# Fitting a minibinder to the helices of MgrA

The surface this binder covers on MgrA, an HTH-type transcriptional regulator from Fusobacteriaceae, is built mostly from helices. Nonpolar side chains and exposed glycines lie among charged residues, with a few loops at the edge. The binder has 63 residues, arranged as a leading loop and three helices.

The target sequence, possibly one domain of the protein: MDKPLDKIMNDTTRDINKFLSHHMDQYSLGNGQFGILYEVSKEEGIWQEAIAQRRNVGKSAVAKSIKRLIENGYLYRKKDEIDKRAWCLYCTEKGKDMIPVIVNLIETVKKLLTKGSSEEEIKIFRKVNERMRKNIEDYFKSIEG

The starting binder: MRRPRFRSPEEERMYRIYRRYRRIARELRRRGLEAEANLVLFNLRMLFLFSGYFDLFLFSFFD

Here is the predicted structure of the unmutated complex.
């Protein structure tokens, strides 16, 4: 008997999260914090507030995550020279060294997810995934006032 | 130094998708449609993973 599609997706999500958590625990950081670290690495000097604004999340939640990244030696921050209310974020050498680790971990997730599937099967999966997103979007457009 | 500007139109679109679909998932859960919310979040995670938006992929697990 084939599992229902929604159960397959939920089980896959749980297993991905378990895999990520298992490999990230040794660095004392969670997925969101590694996401912030990666973002800073691509745009050193970014304002702390910009990270929160881009994600539309509370400033305090982002501030807490950045505090942990600084305490664990991955980031440092400096006040902006022009707007002294703003904090600019930078990677430490430890933070920069973590970027290949993050990339390799995520590439491993991609490999595990696609093992045994052809390029054509992955292409079809992408198409179906995008269609599912469009269907949900259309539903909410139909009930938005 | 920096305002929330994006490096490309595609990056801006990905962050817009992230914010919107997180709201959709929350609304679905509020309506008792947990399976549909999980489907939306799964689709979102796959989009970011296979498009190379690793920061958004990782952050999609942030509670």
């Amino acid at each position: 008997m084939d599992k229902p599609l929604d159960k397959i997706m939920n089980d896959t999500t749980r297993d991905i999260n378990k895999f990520l958590s298992h490999h990230m625990d040794q660095y004392s950081l969670g997925n969101g914090q590694f996401g912030i670290l990666y973002e800073v690495s691509k745009e050193e000097g970014i304002w702390q507030e910009a990270i929160a604004q881009r994600r539309n999340v509370g400033k305090s939640a982002v501030a807490k995550s950045i505090k942990r990244l600084i305490e664990n030696g991955y980031l440092y921050r400096k006040k902006d020279e022009i707007d002294k209310r703003a904090w600019c974020l930078y990677c430490t050498e430890k933070g920069k060294d973590m970027i290949p680790v993050i990339v390799n971990l995520i590439e491993t997730v991609k490999k595990l997810l696609t093992k045994g599937s052809s390029e054509e099967e992955i292409k079809i999966f992408r198409k179906v995934n995008e269609r599912m997103r469009k269907n949900i979007e259309d539903y909410f457009k139909s009930i938005e006032g | 130094m920096r305002r929330p500007r994006f490096r490309s139109p595609e990056e801006e679109r990905m962050y817009r998708i992230y914010r919107r679909y997180r709201r959709i998932a929350r609304e679905l859960r509020r309506r008792g449609l947990e399976a549909e919310a999980n489907l939306v979040l799964f689709n979102l995670r796959m989009l970011f993973l296979f498009s190379g938006y690793f920061d958004l992929f990782l952050f999609s697990f942030f509670d």

Every structure and outcome here is a computed prediction, with no lab measurement behind it. Each candidate makes one change to the reference, meaning the best design so far, and is compared with it.

## The leading loop and first helix

What does F6K do in the binder's leading loop? It is predicted to be tolerated. Phe6 rests against the target's Arg54, whereas lysine finds no lasting partner. The loop's other contacts shift: Arg5 loses a backbone hydrogen bond to target Arg54, and Arg2 gains a salt bridge to target Asp80. These exchanges may offset each other, and the starting design remains the reference.

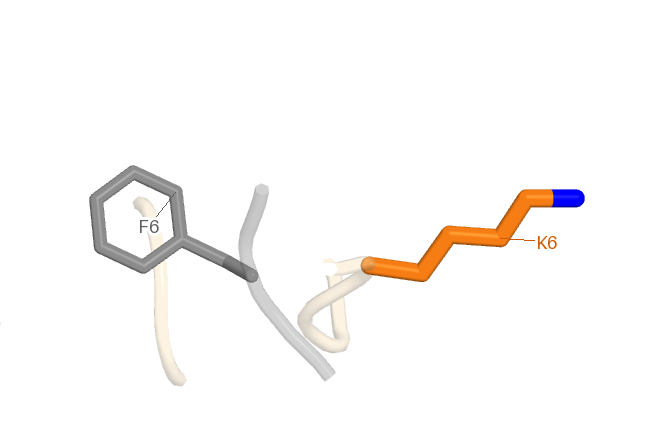
F6K, with the old binder overlaid on the new pose; close-ups show old side chains in gray, new ones in orange and target residues in blue, though none is near enough here. The close-ups each come from a single predicted structure, whose polar contacts are dashed; the text follows the consensus of the predictions, so the two can differ.

How does R3V fare in the same loop? Predicted affinity is about the same. The binder's Arg3 has no stable contact, and valine only grazes the target's Trp47, so little is given up or gained.

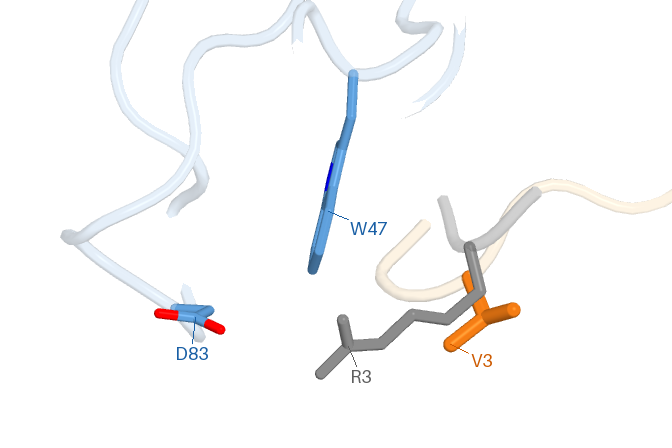
R3V, shown with target Trp47 and Asp83.

Does R13K, in the first helix, make a difference? The candidate ranks about level with the reference. Both side chains are long and positively charged, and neither holds a steady contact with the target.

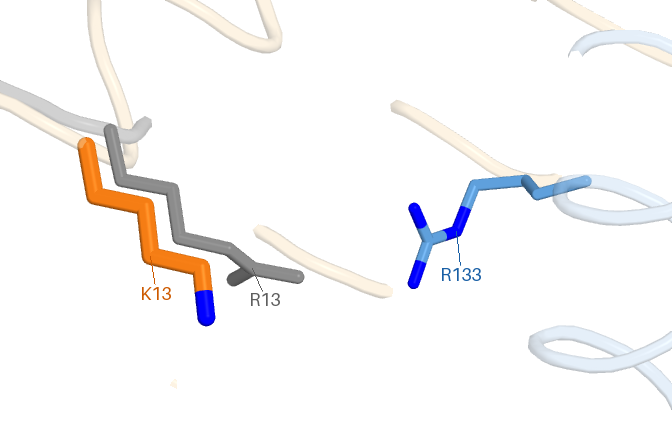
R13K, shown with target Arg133.

What about L28N, farther along that helix? This change is predicted to be damaging. The binder's Leu28 lies against target Phe140, a contact the polar asparagine does not keep. Nearby, binder Glu27 also leaves Phe140, Val40 leaves target Ile136, and Tyr21 loses its hydrogen bond to target Glu137. Binder Arg20 and Tyr21 pick up other contacts, but leucine's nonpolar surface seems to be what settles this patch.

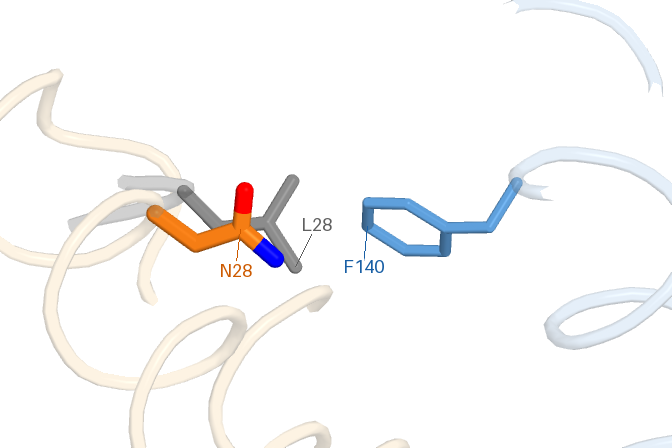
L28N, shown with target Phe140.

## The second helix and the leading loop

How does the second helix respond to F42H? The predicted effect is negative. The binder's Phe42 sits against target Met9, Thr12 and Phe125. Histidine keeps the first two and hydrogen bonds to target Thr13, but loses Phe125. In such a nonpolar setting, the new bond probably cannot repay the lost contact between aromatic rings and the cost of burying a polar group.

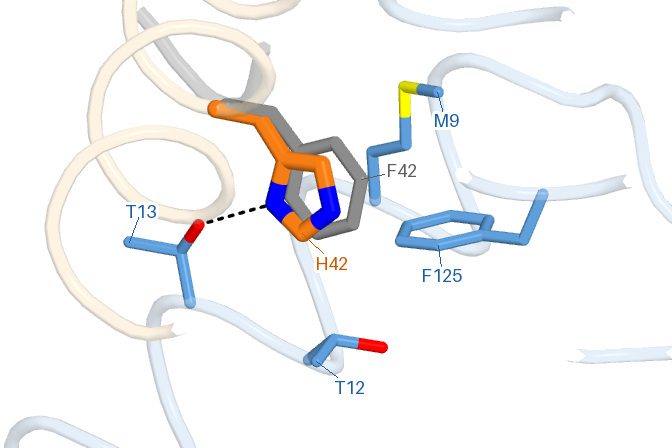
F42H, shown with target Met9, Thr12, Thr13 and Phe125.

Back in the loop, does R2L matter? It is predicted to be neutral. Arginine and leucine at this binder position both lean on target Trp47, suggesting that a stretch of hydrocarbon is enough, with or without a charge.

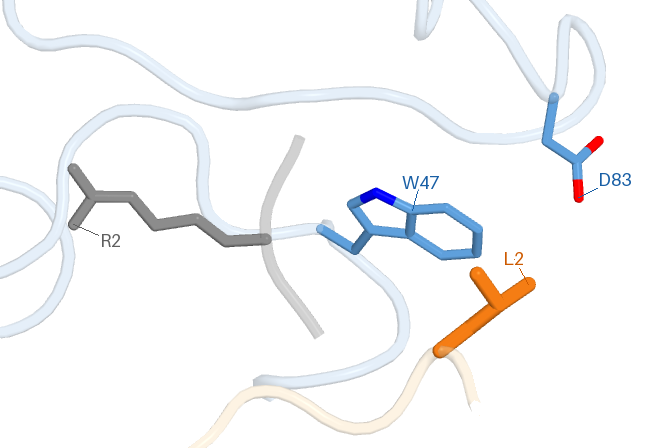
R2L, with the old binder overlaid on the new pose, beside target Trp47 and Asp83.

What happens with R45F in the second helix? The candidate ranks far worse. The binder's Arg45 lies along target Thr13, while phenylalanine reaches target Ile16 and Leu113 instead. Those residues already have partners, and binder Phe61 and Met46 lose their respective contacts with them. The rigid ring appears to displace its own neighbors, so a new hydrophobic contact need not be a net gain.

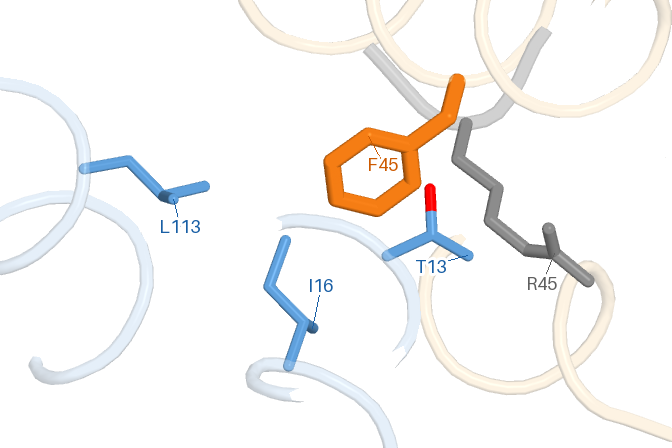
R45F, shown with target Thr13, Ile16 and Leu113.

And R45Q, at the same position? This is predicted to be tolerated, with no clear gain. Glutamine stays with target Thr13, forming a hydrogen bond where arginine simply rested against it. Taken together, the variants suggest that binder position 45 suits a flexible, polar side chain and does not need a positive charge.

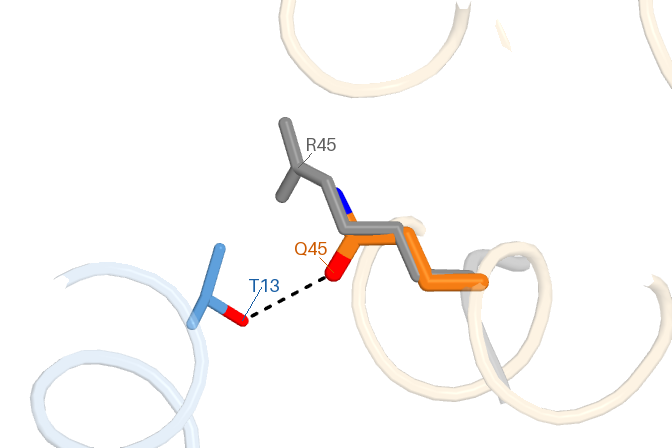
R45Q, shown with target Thr13.

Does N38M shift the ranking? It makes no appreciable difference. The binder's Asn38 and its methionine replacement both touch target Asn10, a polar partner that probably offers little reward for extra hydrocarbon. The reference is still the starting design.

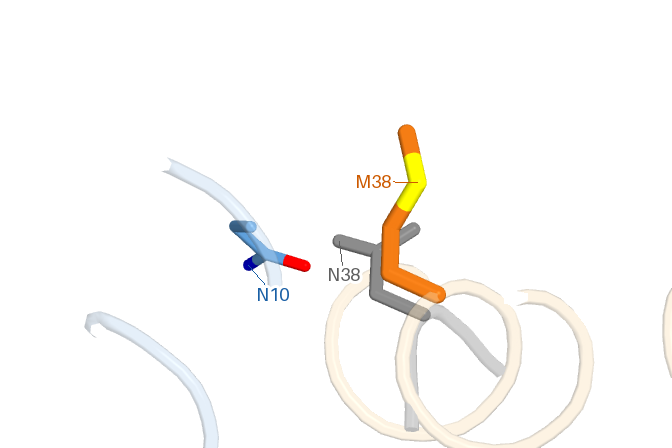
N38M, shown with target Asn10.

What does L39M do, one residue along? Predicted affinity is higher. The binder's Leu39 contacts target Met9, and methionine keeps that contact while also reaching target Asp6. Binder Asn43 adds a hydrogen bond to target Asn129, and Ile17 settles against target Arg133. A longer, unbranched side chain may let the helices seat more closely. This candidate becomes the reference.

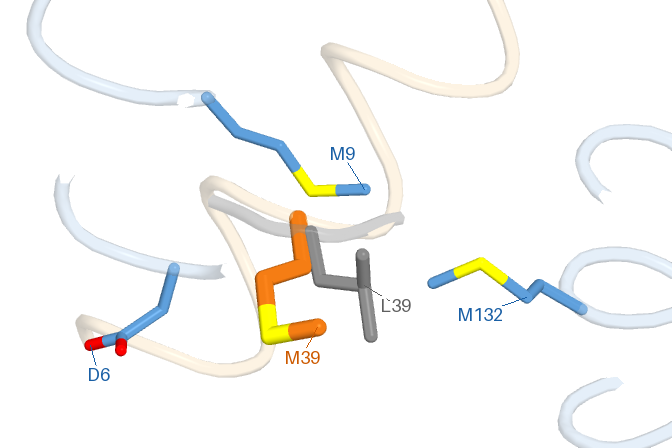
L39M, shown with target Asp6, Met9 and Met132.

## The two ends of the binder

Is M1P felt at the interface? The predicted effect is negligible. The binder's Met1 just brushes target Trp47, and proline has no steady contact, so the tip of the chain seems to contribute little.

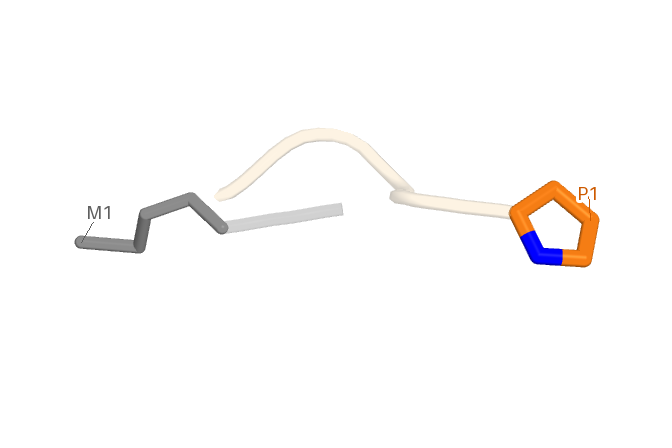
M1P, with the old binder overlaid on the new pose and no target residue near enough to draw.

How does F62A fare at the end of the third helix? It is predicted to be advantageous. The binder's Phe62 lies on target Gly32 and Ala61, while alanine touches target Asn31. Binder Phe59 gains contact with target Gly35, and Glu11 forms a salt bridge to target Lys42. Binder Asp55 also stops pressing on the like-charged target Glu39. Removing the bulky ring plausibly lets the helix settle into a better fit. The new reference carries both L39M and F62A.

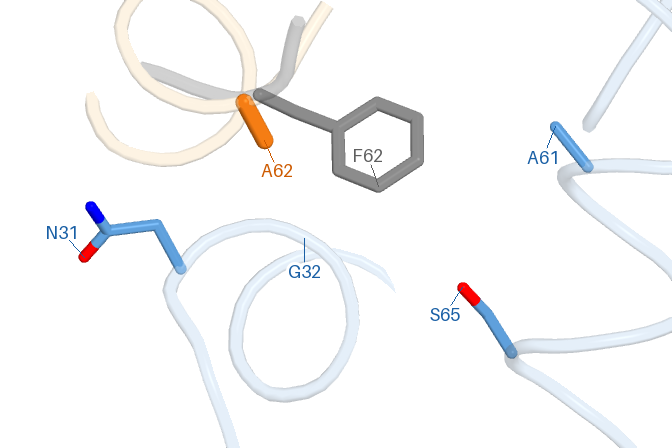
F62A, shown with target Asn31, Gly32, Ala61 and Ser65.

## Across the three helices and the loop

What comes of I17Y in the first helix? It ranks about the same as the reference. The binder's Ile17 rests on target Arg133, whereas the larger tyrosine only skims Arg133 and Glu137. Binder Asn38 gains a hydrogen bond to target Asn10 as Asn43 loses one to target Asn129, which may leave the balance even.

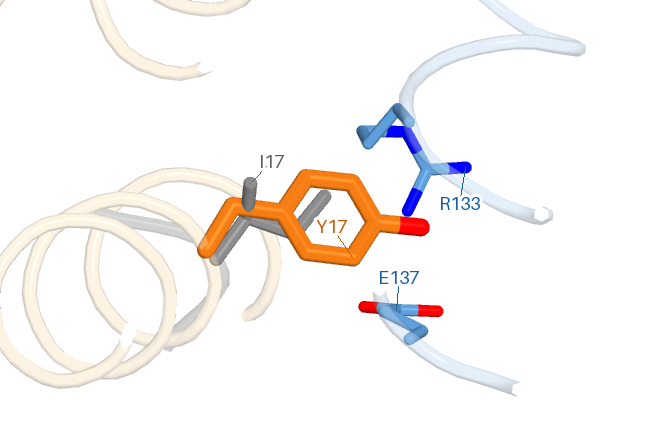
I17Y, shown with target Arg133 and Glu137.

What is the effect of F54P in the third helix? Predicted affinity is essentially unchanged. The binder's Phe54 touches target Tyr38, Val103, Ile106 and Glu107, and proline retains only Tyr38 and Ile106. Proline often fits near the start of a helix, as here, and new contacts from binder Leu49 to target Val109 and binder Phe57 to target Ile16 may compensate. Phenylalanine stays in the reference.

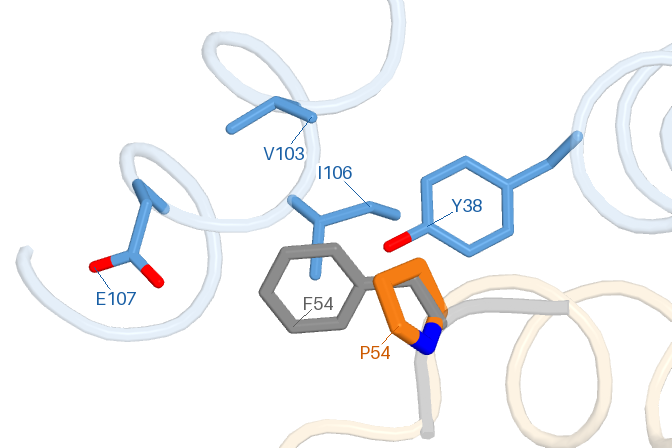
F54P, shown with target Tyr38, Val103, Ile106 and Glu107.

Does P4K alter the loop's contribution? It is expected neither to help nor to hurt. The binder's Pro4 hardly reaches target Glu43, and lysine makes only glancing contact with Glu43 and Arg54, without forming a salt bridge.

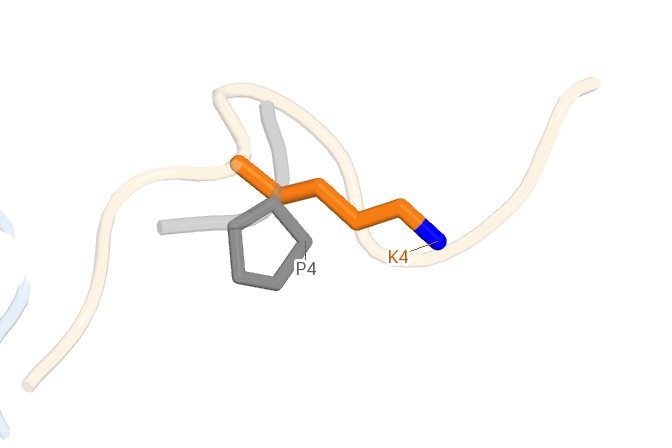
P4K, with no target residue near enough to draw.

How does the third helix take F59L? The change is expected to hurt. The binder's Phe59 spans target Gly32, Gly35, Ile36, Glu39 and Arg55, and leucine keeps only Arg55. Binder Asp63 also loses its salt bridge to that arginine, while Asp55 sits near the like-charged target Glu39. Glycines leave a helix's backbone exposed, and a broad, flat ring probably covers that surface better than a branched side chain can.

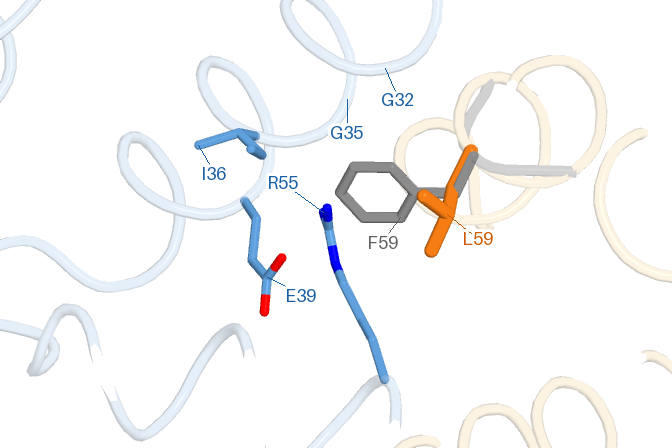
F59L, shown with target Gly32, Gly35, Ile36, Glu39 and Arg55.

What about L47V in the second helix? It is predicted to be tolerated, without improving on the reference. The binder's Leu47 rests on target Arg133, and the shorter valine makes only faint contact with target Asn129, Glu130 and Arg133. Close packing against this polar stretch appears to matter little.

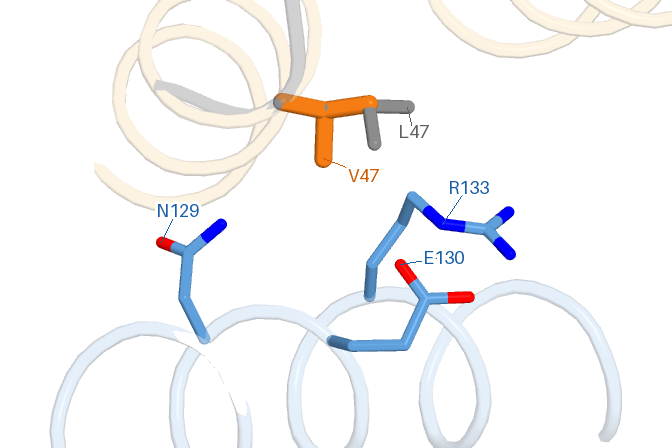
L47V, shown with target Asn129, Glu130 and Arg133.

## The whole interface

The best design combines L39M and F62A. It ranks far better than the start, and its interface is predicted with confidence.

Its sequence: MRRPRFRSPEEERMYRIYRRYRRIARELRRRGLEAEANMVLFNLRMLFLFSGYFDLFLFSFAD

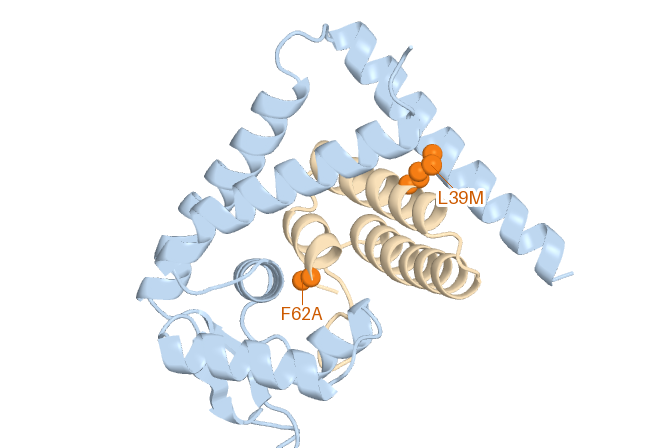
The final complex, with the target in pale blue, the binder in pale orange and the side chains that differ from the start as orange spheres.

The predictions favor nonpolar side chains matched in shape to particular patches of MgrA. On the binder, that means leucine at 28 against target Phe140, phenylalanine at 42 against target Met9 and Phe125, and phenylalanine at 59 across target Gly32 and Gly35. They also favor a flexible methionine at 39, beside target Asp6 and Met9, and a small residue at 62, beside target Asn31.

Binder position 45 suits arginine or glutamine next to target Thr13. Hydrogen bonds from binder Tyr15, Tyr21 and Asn43 and a salt bridge from Asp55 round out the modelled interface, though these residues are never varied. The leading loop and positions 13, 17, 38, 47 and 54 accept the changes tried with little predicted effect.

The predictions argue against polar replacements at binder positions 28 and 42, against trading the ring at 59 for leucine, and against bulky rings at 62 and especially 45, where they seem to disturb the fit of their neighbors.